Nanobody swaps against a lipoate--protein ligase

A loop phenylalanine, lying close to an aspartate and a tyrosine, marked the site on this target, a lipoate--protein ligase from the TACK group of archaea (possibly a single domain of it). The binder was a nanobody of 119 residues. All structures and outcomes here are computational predictions, not experimental measurements.

Target sequence: MSKTGFSIHKARKGLIKCRVEYDPSRKIILKVDITGDFFLYPEDSLSVLMDRLKGVSIDRNEIAKVIRDVFNEYKVSHPGIEIDDFVKVIYESTLGEVDA

Starting nanobody: QVQLQESGGGLVQAGGSLRLSCAASGSSVSRYIMGWYRQAPGKLRELVAAINRSGATIYADSVKGRFTISRDNAKNTVYLQMNSLKAEDTAVYYCNAFDTSTFPPRAYWGQGTQVTVSS

Here is the predicted structure of the unmutated complex.
């Protein structure tokens, strides 16, 4: 049985919106959708990241490792956004529904 | 959806200035992360400058302090002011609109305008 969560995070030079579908019993990510207003290059690296997060444990350190691996492999430029900004918004999206 | 048309390119002496314009139609520039890229012969296309929807800007190290990106929503136009031009700035300059508000993200490109910097 899967759940869906949503979070928004403001970084230094951007806004990151995240929707995560996850399995709370297995504590794994099933799908991540990231949108917003932030600089990330090359442009298709975001799609790679979202794909690589499927099946990852709902754990800040594990999520951070996946993001670092993708960013190093694809030489991703992310001015004004830190890896922790992505980790935070993804992890917070697994905490269930958040009232506005 | 959005169509982009660059203008303002040309031949200029080193040390000179040019202002490139990117006129948009079919959609508002305010919807997109707008950018300028350039491609010199035999080189990969590279990002020069970008401005996001909230107005934050980034620049390639090679142009920082010399180039300025700006946006005029009323005229639906994005500009690149290029000062202190150098021979290495010679390239075709492309305007880009990048939509990250929906999934999957989509990019739209203009046809490009030539900038040639002579000694």
């Amino acid at each position: 049985m899967s759940k869906t969560g949503f979070s928004i995070h403001k970084a230094r030079k951007g806004l990151i919106k995240c929707r995560v579908e996850y399995d709370p019993s297995r504590k794994i990510i099933l799908k991540v959708d990231i949108t917003g207003d932030f600089f990330l290059y090359p442009e298709d690296s975001l799609s790679v990241l979202m794909d690589r997060l499927k099946g990852v444990s709902i754990d800040r350190n594990e999520i951070a490792k996946v993001i670092r691996d993708v960013f190093n492999e694809y030489k991703v430029s992310h001015p004004g956004i830190e890896i922790d900004d992505f980790v935070k918004v993804i992890y917070e999206s697994t905490l269930g529904e958040v009232d506005a | 959806q959005v169509q982009l048309q660059e203008s303002g390119g040309g031949l200029v002496q080193a040390g000179g200035s040019l202002r490139l314009s990117c006129a948009a139609s079919g959609s508002s520039v305010s919807r997109y992360i707008m950018g300028w890229y350039r491609q010199a012969p035999g080189k990969l296309r590279e990002l020069v400058a970008a401005i996001n929807r909230s107005g934050a800007t980034i620049y390639a190290d090679s142009v920082k302090g010399r180039f300025t990106i700006s946006r005029d929503n009323a005229k639906n136009t994005v500009y690149l002011q290029m000062n202190s031009l150098k021979a290495e700035d010679t390239a075709v300059y492309y305007c880009n609109a990048f939509d990250t508000s929906t999934f999957p993200p989509r990019a739209y490109w203009g046809q490009g305008t030539q900038v040639t910097v002579s000694s």

Residues are numbered sequentially along each chain, not by an antibody scheme. Every swap was made in the binder, on the best design so far.

Step 1. N52T and S54T in CDR2 were combined with F98D in CDR3. Asn52 had hydrogen-bonded to the target's Asp37 and rested against it and Phe39, Ser54 had bonded to Asp37 through its backbone, and Phe98 had leaned on the target's Glu43. The calculation strongly disfavored the trio. No reliable binding geometry emerged, so there were no new contacts to read and no way to divide the blame.

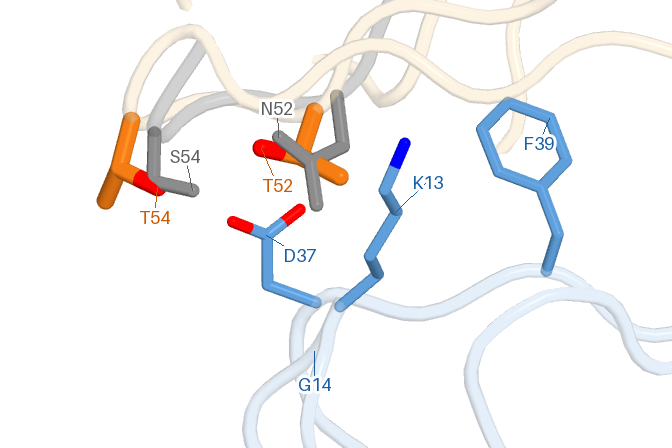
N52T and S54T near the target's Lys13, Asp37 and Phe39, with old side chains in gray, new ones in orange and target residues in blue. Each close-up shows one of several predicted models, with close polar atoms joined by dashes; the discussion ignores those that don't recur across predictions.

Step 2. N52V alone replaced the asparagine that bonded to the target's Asp37 and touched Phe39. It was heavily disfavored, and the starting design stayed. The model could not place this binder with confidence. Valine has no polar side-chain group, so the starting arrangement may have depended on a hydrogen bond from this position.

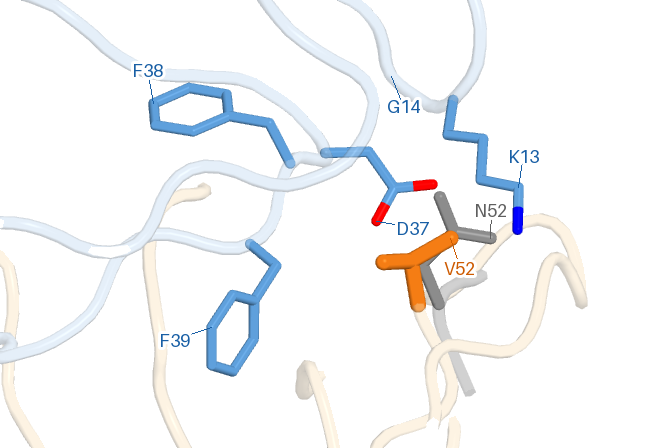
N52V with the target's Lys13, Asp37, Phe38 and Phe39.

Step 3. T57I and I58L in CDR2 came with F98R. Thr57 had made a backbone hydrogen bond to the target's Lys13, Ile58 had lain against Phe39 and Pro79, and Phe98 against Glu43. The calculation favored this set by a large margin, and all three were carried forward. The binder shifted: Leu58 added the target's Tyr41 to its neighbors, while Ile57 and Arg98 only grazed the surface. The binder's Asn52 now bonded to the backbones of the target's Lys13 and Asp37, and the binder's Arg53 lost a salt bridge to Asp37. The new seating may have mattered more than any single swap.

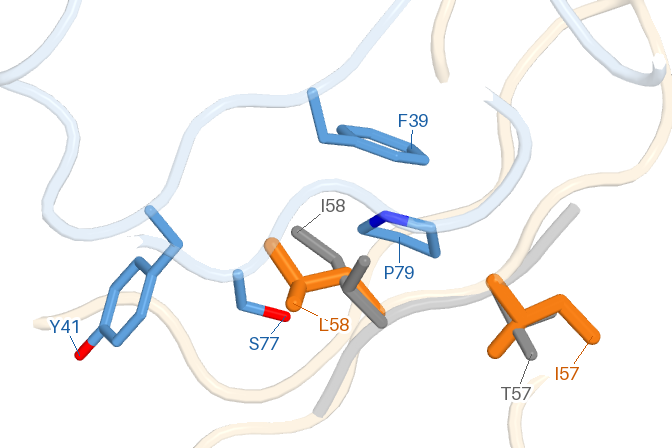
I58L and T57I by the target's Phe39, Tyr41, Ser77 and Pro79, with the old binder overlaid on the new pose.

Step 4. S54T added a methyl group to a serine that touched the target's Lys13 and bonded to Asp37 through both backbone and side chain. This was strongly disfavored and was dropped. Thr54 bonded to the backbone of Lys13 instead of to Asp37, and the binder's Leu58 left the target's Pro79. A branch so near the backbone probably disturbed the fit of this turn.

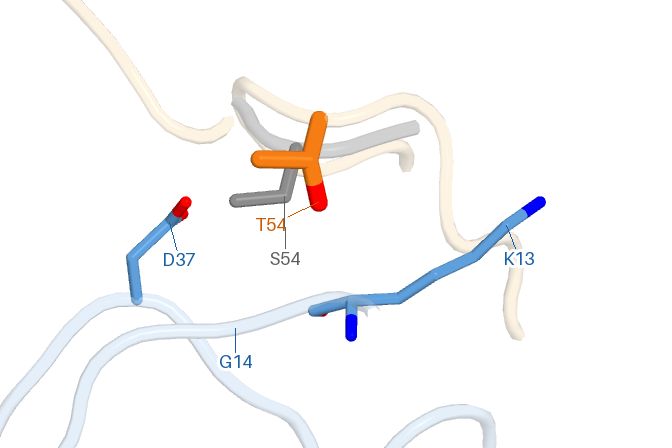
S54T beside the target's Lys13, Gly14 and Asp37.

Step 5. P105R replaced a CDR3 proline that only brushed the target's Thr35. The swap was favored and joined the best design so far. Arg105 hydrogen-bonded to the backbones of the target's Gly36 and Phe38 and lay against Phe38, while the binder's Thr100 gained a backbone-to-backbone bond with Gly36. Arginine's reach and hydrogen-bond donors likely suited this exposed stretch of main chain.

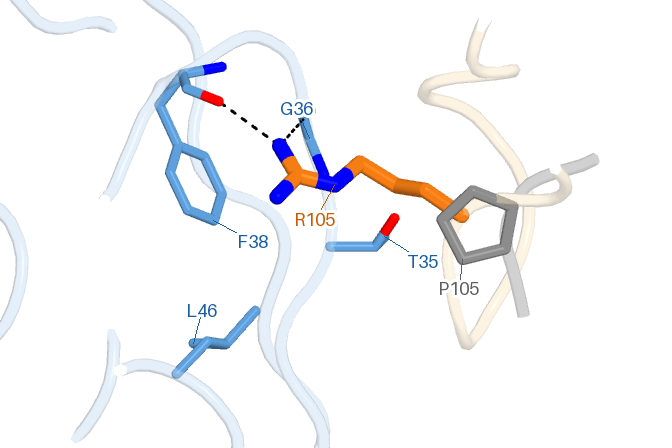
P105R with the target's Thr35, Gly36, Phe38 and Leu46.

Step 6. T102G removed the side chain of a CDR3 residue whose backbone bonded to the target's Thr35. The calculation was indifferent, so threonine stayed. Glycine made the same bond, suggesting that the main chain did the work here.

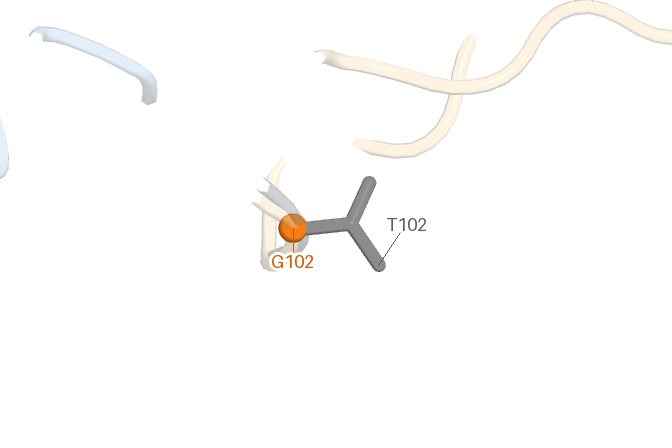
T102G, with no target residue near enough to be drawn.

Step 7. N52T was made alone, now that Asn52 bonded to the backbones of the target's Lys13 and Asp37 and touched Asp37 and Phe39. It was neither favored nor disfavored, and was not kept. Thr52 gave up those bonds and settled against the target's Phe38, while the binder's Leu47, Ala56 and Leu58 gained contacts with the target's Phe39, Pro79 and Ser77, respectively. In this shifted complex, new packing apparently offset the lost bonds.

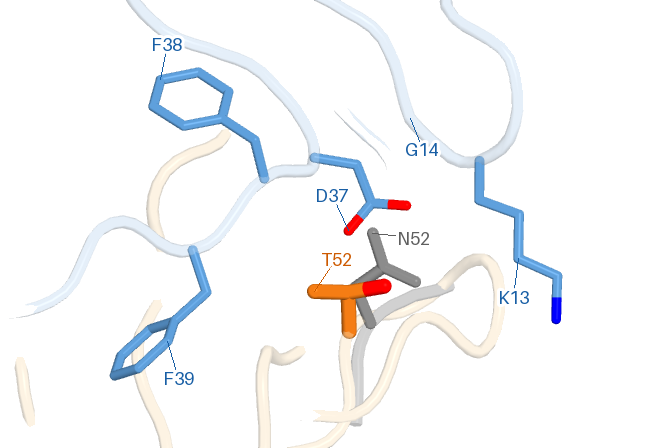
N52T near the target's Lys13, Asp37, Phe38 and Phe39.

Step 8. N52T was paired with P104S. Asn52 had the same bonds to the target's Lys13 and Asp37, whereas Pro104 in CDR3 had no lasting contact. The calculation favored the pair, and both were carried forward. Thr52 again met the target's Phe38, joined by the binder's Ile33, but Ser104 found no steady partner. Since N52T alone had been neutral, P104S seemed to contribute, at least alongside it. The contacts did not explain how, though removing a proline may have let CDR3 relax.

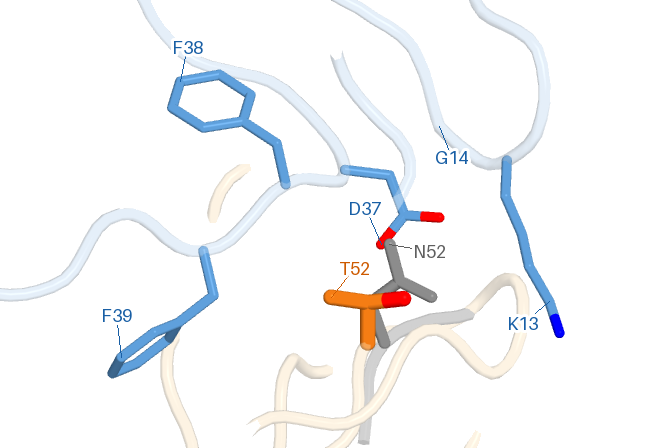
N52T, from the pair with P104S, among the target's Lys13, Asp37, Phe38 and Phe39.

Step 9. F103D and R105L changed CDR3 together. Phe103 had covered a strand surface made of the target's Phe6, Lys17, Cys18, Arg19, Asp33, Ile34 and Thr35, and Arg105 by then bonded to Thr35 and touched Leu46. The pair was disfavored and set aside. Neither new residue held a steady contact, and a new salt bridge from the binder's Arg98 to the target's Glu43 did not compensate. Losing the ring, the arginine or both could have been responsible.

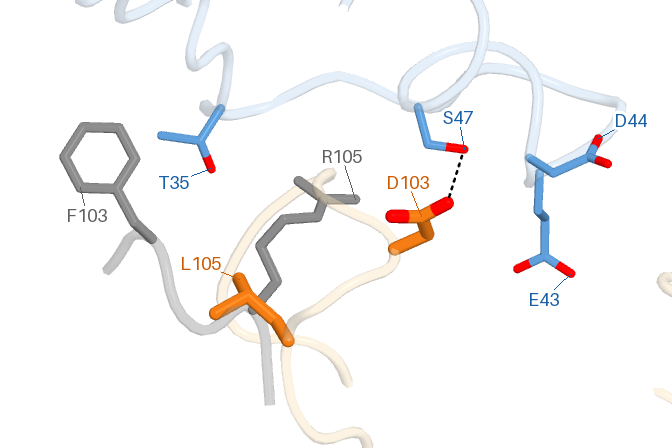
F103D and R105L with the target's Thr35, Glu43, Asp44 and Ser47, the old binder overlaid on the new pose.

Step 10. A56T enlarged a CDR2 alanine that touched the target's Lys13 and Pro79. The calculation showed no preference, and alanine remained. Thr56 kept Pro79 and bonded to the backbone of Lys13, but the binder's Ile33 and Ser54 lost some packing, perhaps an even trade.

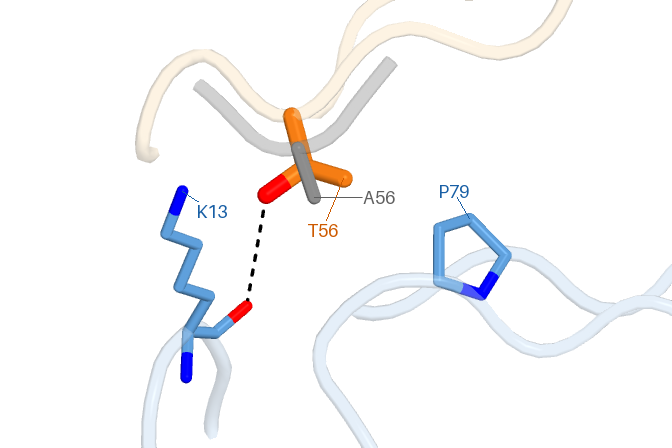
A56T with the target's Lys13 and Pro79.

Step 11. L58K put a charge where leucine lay against the target's Tyr41, Ser77 and Pro79. The result was about level, and leucine was retained. Lys58 touched the target's Phe39, Tyr41 and Ser77, while the binder's Ile33 left Phe38 and Phe39. The position seemed not to need a strictly nonpolar side chain.

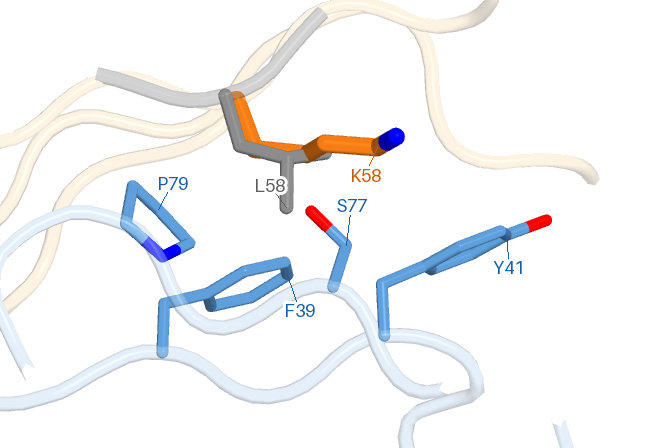
L58K by the target's Phe39, Tyr41, Ser77 and Pro79.

Step 12. S54R replaced the serine that touched the target's Lys13 and bonded to Asp37. Neither version was favored over the other, so serine stayed. Arg54 kept the backbone bond, formed a salt bridge with Asp37 and lay along the target's Lys13 and Gly14. Because a long side chain fitted, threonine's trouble in step 4 was more likely branching than size.

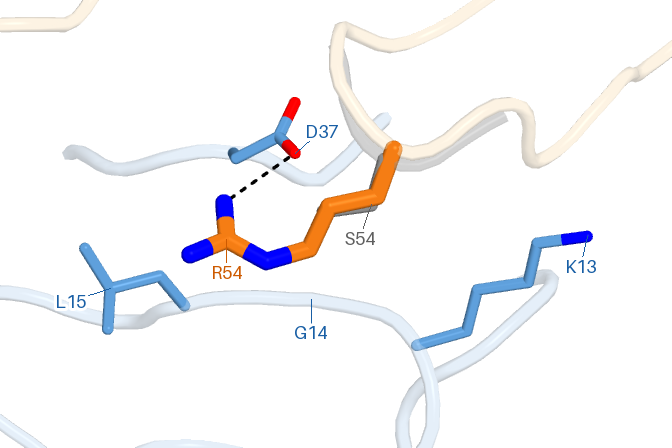
S54R near the target's Lys13, Gly14, Leu15 and Asp37.

Step 13. L58S shortened the leucine resting on the target's Tyr41, Ser77 and Pro79. This made little difference to the calculation and was not adopted. Ser58 touched only the target's Phe39, and the binder's Ile33 again left both phenylalanines. Leucine's packing therefore appeared dispensable by this stage.

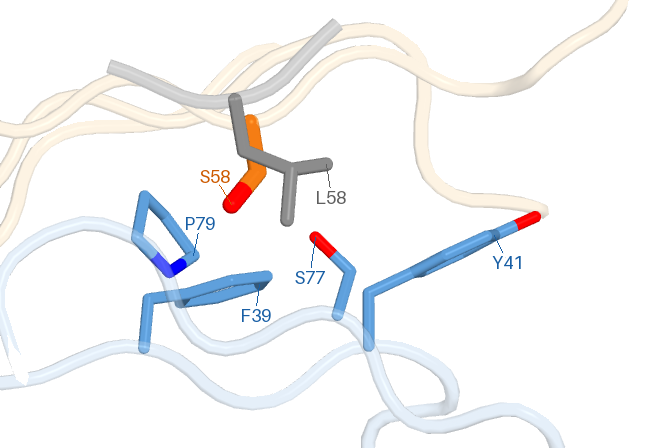
L58S with the target's Phe39, Tyr41, Ser77 and Pro79.

Step 14. A50G in CDR2 was combined with F103L. Ala50 had touched the target's Phe39, and Phe103 had spanned the strand surface around Lys17, Arg19 and Ile34. The calculation strongly disfavored the pair, which was discarded. Gly50 scarcely reached Phe39, Leu103 retained only the target's Asp33 and Thr35, and the binder's Thr100 and Ser101 lost backbone bonds to the target's Thr35 and Lys17. Leucine probably could not cover what a flat ring had, but the missing alanine methyl may also have mattered.

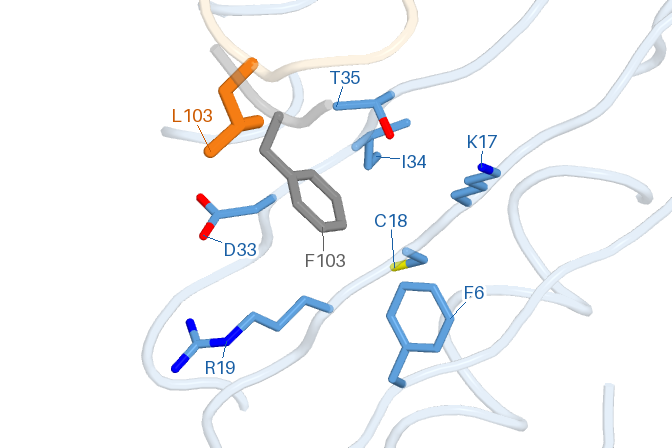
F103L against the target's Phe6, Lys17, Cys18, Arg19, Asp33, Ile34 and Thr35.

Step 15. S101Q lengthened a CDR3 residue whose backbone bonded to the target's Lys17. The outcome was essentially unchanged, and serine was kept. Gln101 bonded to Lys17 through its side chain and the binder's Arg98 paired with the target's Glu43, but the binder's Phe103 lost touch with Lys17. Gains and losses seemed to cancel.

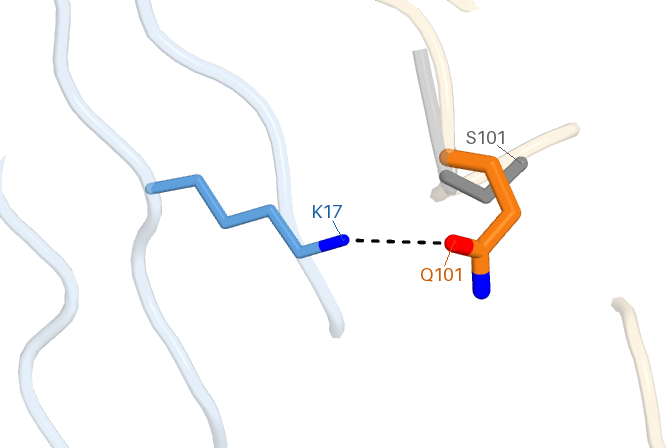
S101Q beside the target's Lys17.

Step 16. G55F placed a ring on a CDR2 glycine that just skimmed the target's Lys13. The calculation rated it about equal, so glycine remained. Phe55 made a backbone bond to Lys13, but its ring found nothing to rest on, which may be why it added nothing.

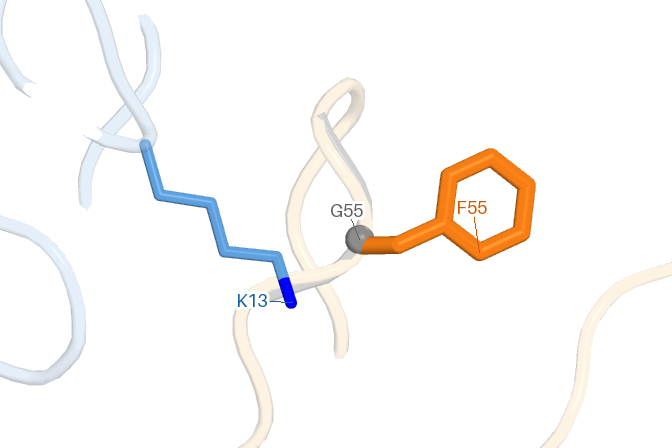
G55F with the target's Lys13.

The best design overall came from step 8 and carried N52T, T57I, I58L, F98R, P104S and P105R. The calculation favored it far above the start and modelled its interface with confidence.

Final nanobody: QVQLQESGGGLVQAGGSLRLSCAASGSSVSRYIMGWYRQAPGKLRELVAAITRSGAILYADSVKGRFTISRDNAKNTVYLQMNSLKAEDTAVYYCNARDTSTFSRRAYWGQGTQVTVSS

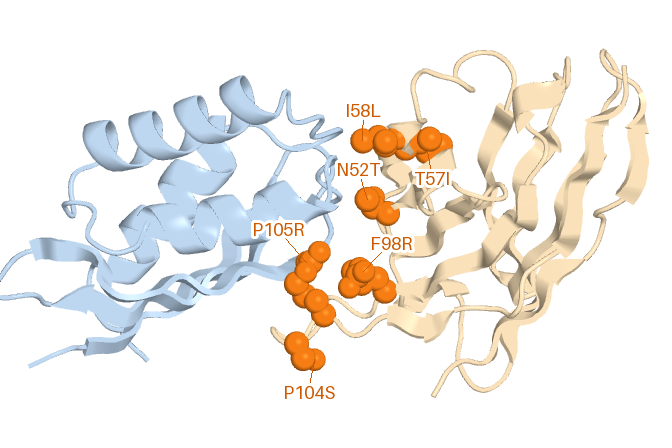
The whole final complex, with the target pale blue, the binder pale orange and side chains that differ from the start as orange spheres.

The predictions favored a binder that followed the target's chain from Thr35 to Tyr41. In CDR3, that meant backbone hydrogen bonds from positions 100 to 102 to the target's Thr35, Gly36 and Lys17, a long hydrogen-bond donor such as arginine at 105, and a broad aromatic ring at 103, although the ring was never changed alone. Serine at 104 was preferred to proline when paired with Thr52.

Elsewhere, the binder's Ile33, Leu47, Ala50 and Thr52 supplied largely nonpolar cover for the target's Phe38 and Phe39, and the binder's Tyr37 bonded to the target's Glu43. Binder position 54 suited serine or arginine, both able to engage the target's Asp37. Positions 55, 56, 58, 101 and 102 tolerated the substitutions tried late in the series, and extra salt bridges brought no evident gain. The predictions argued against threonine at 54, valine at 52 in the starting arrangement, and combinations that stripped away Phe103 along with Ala50 or Arg105.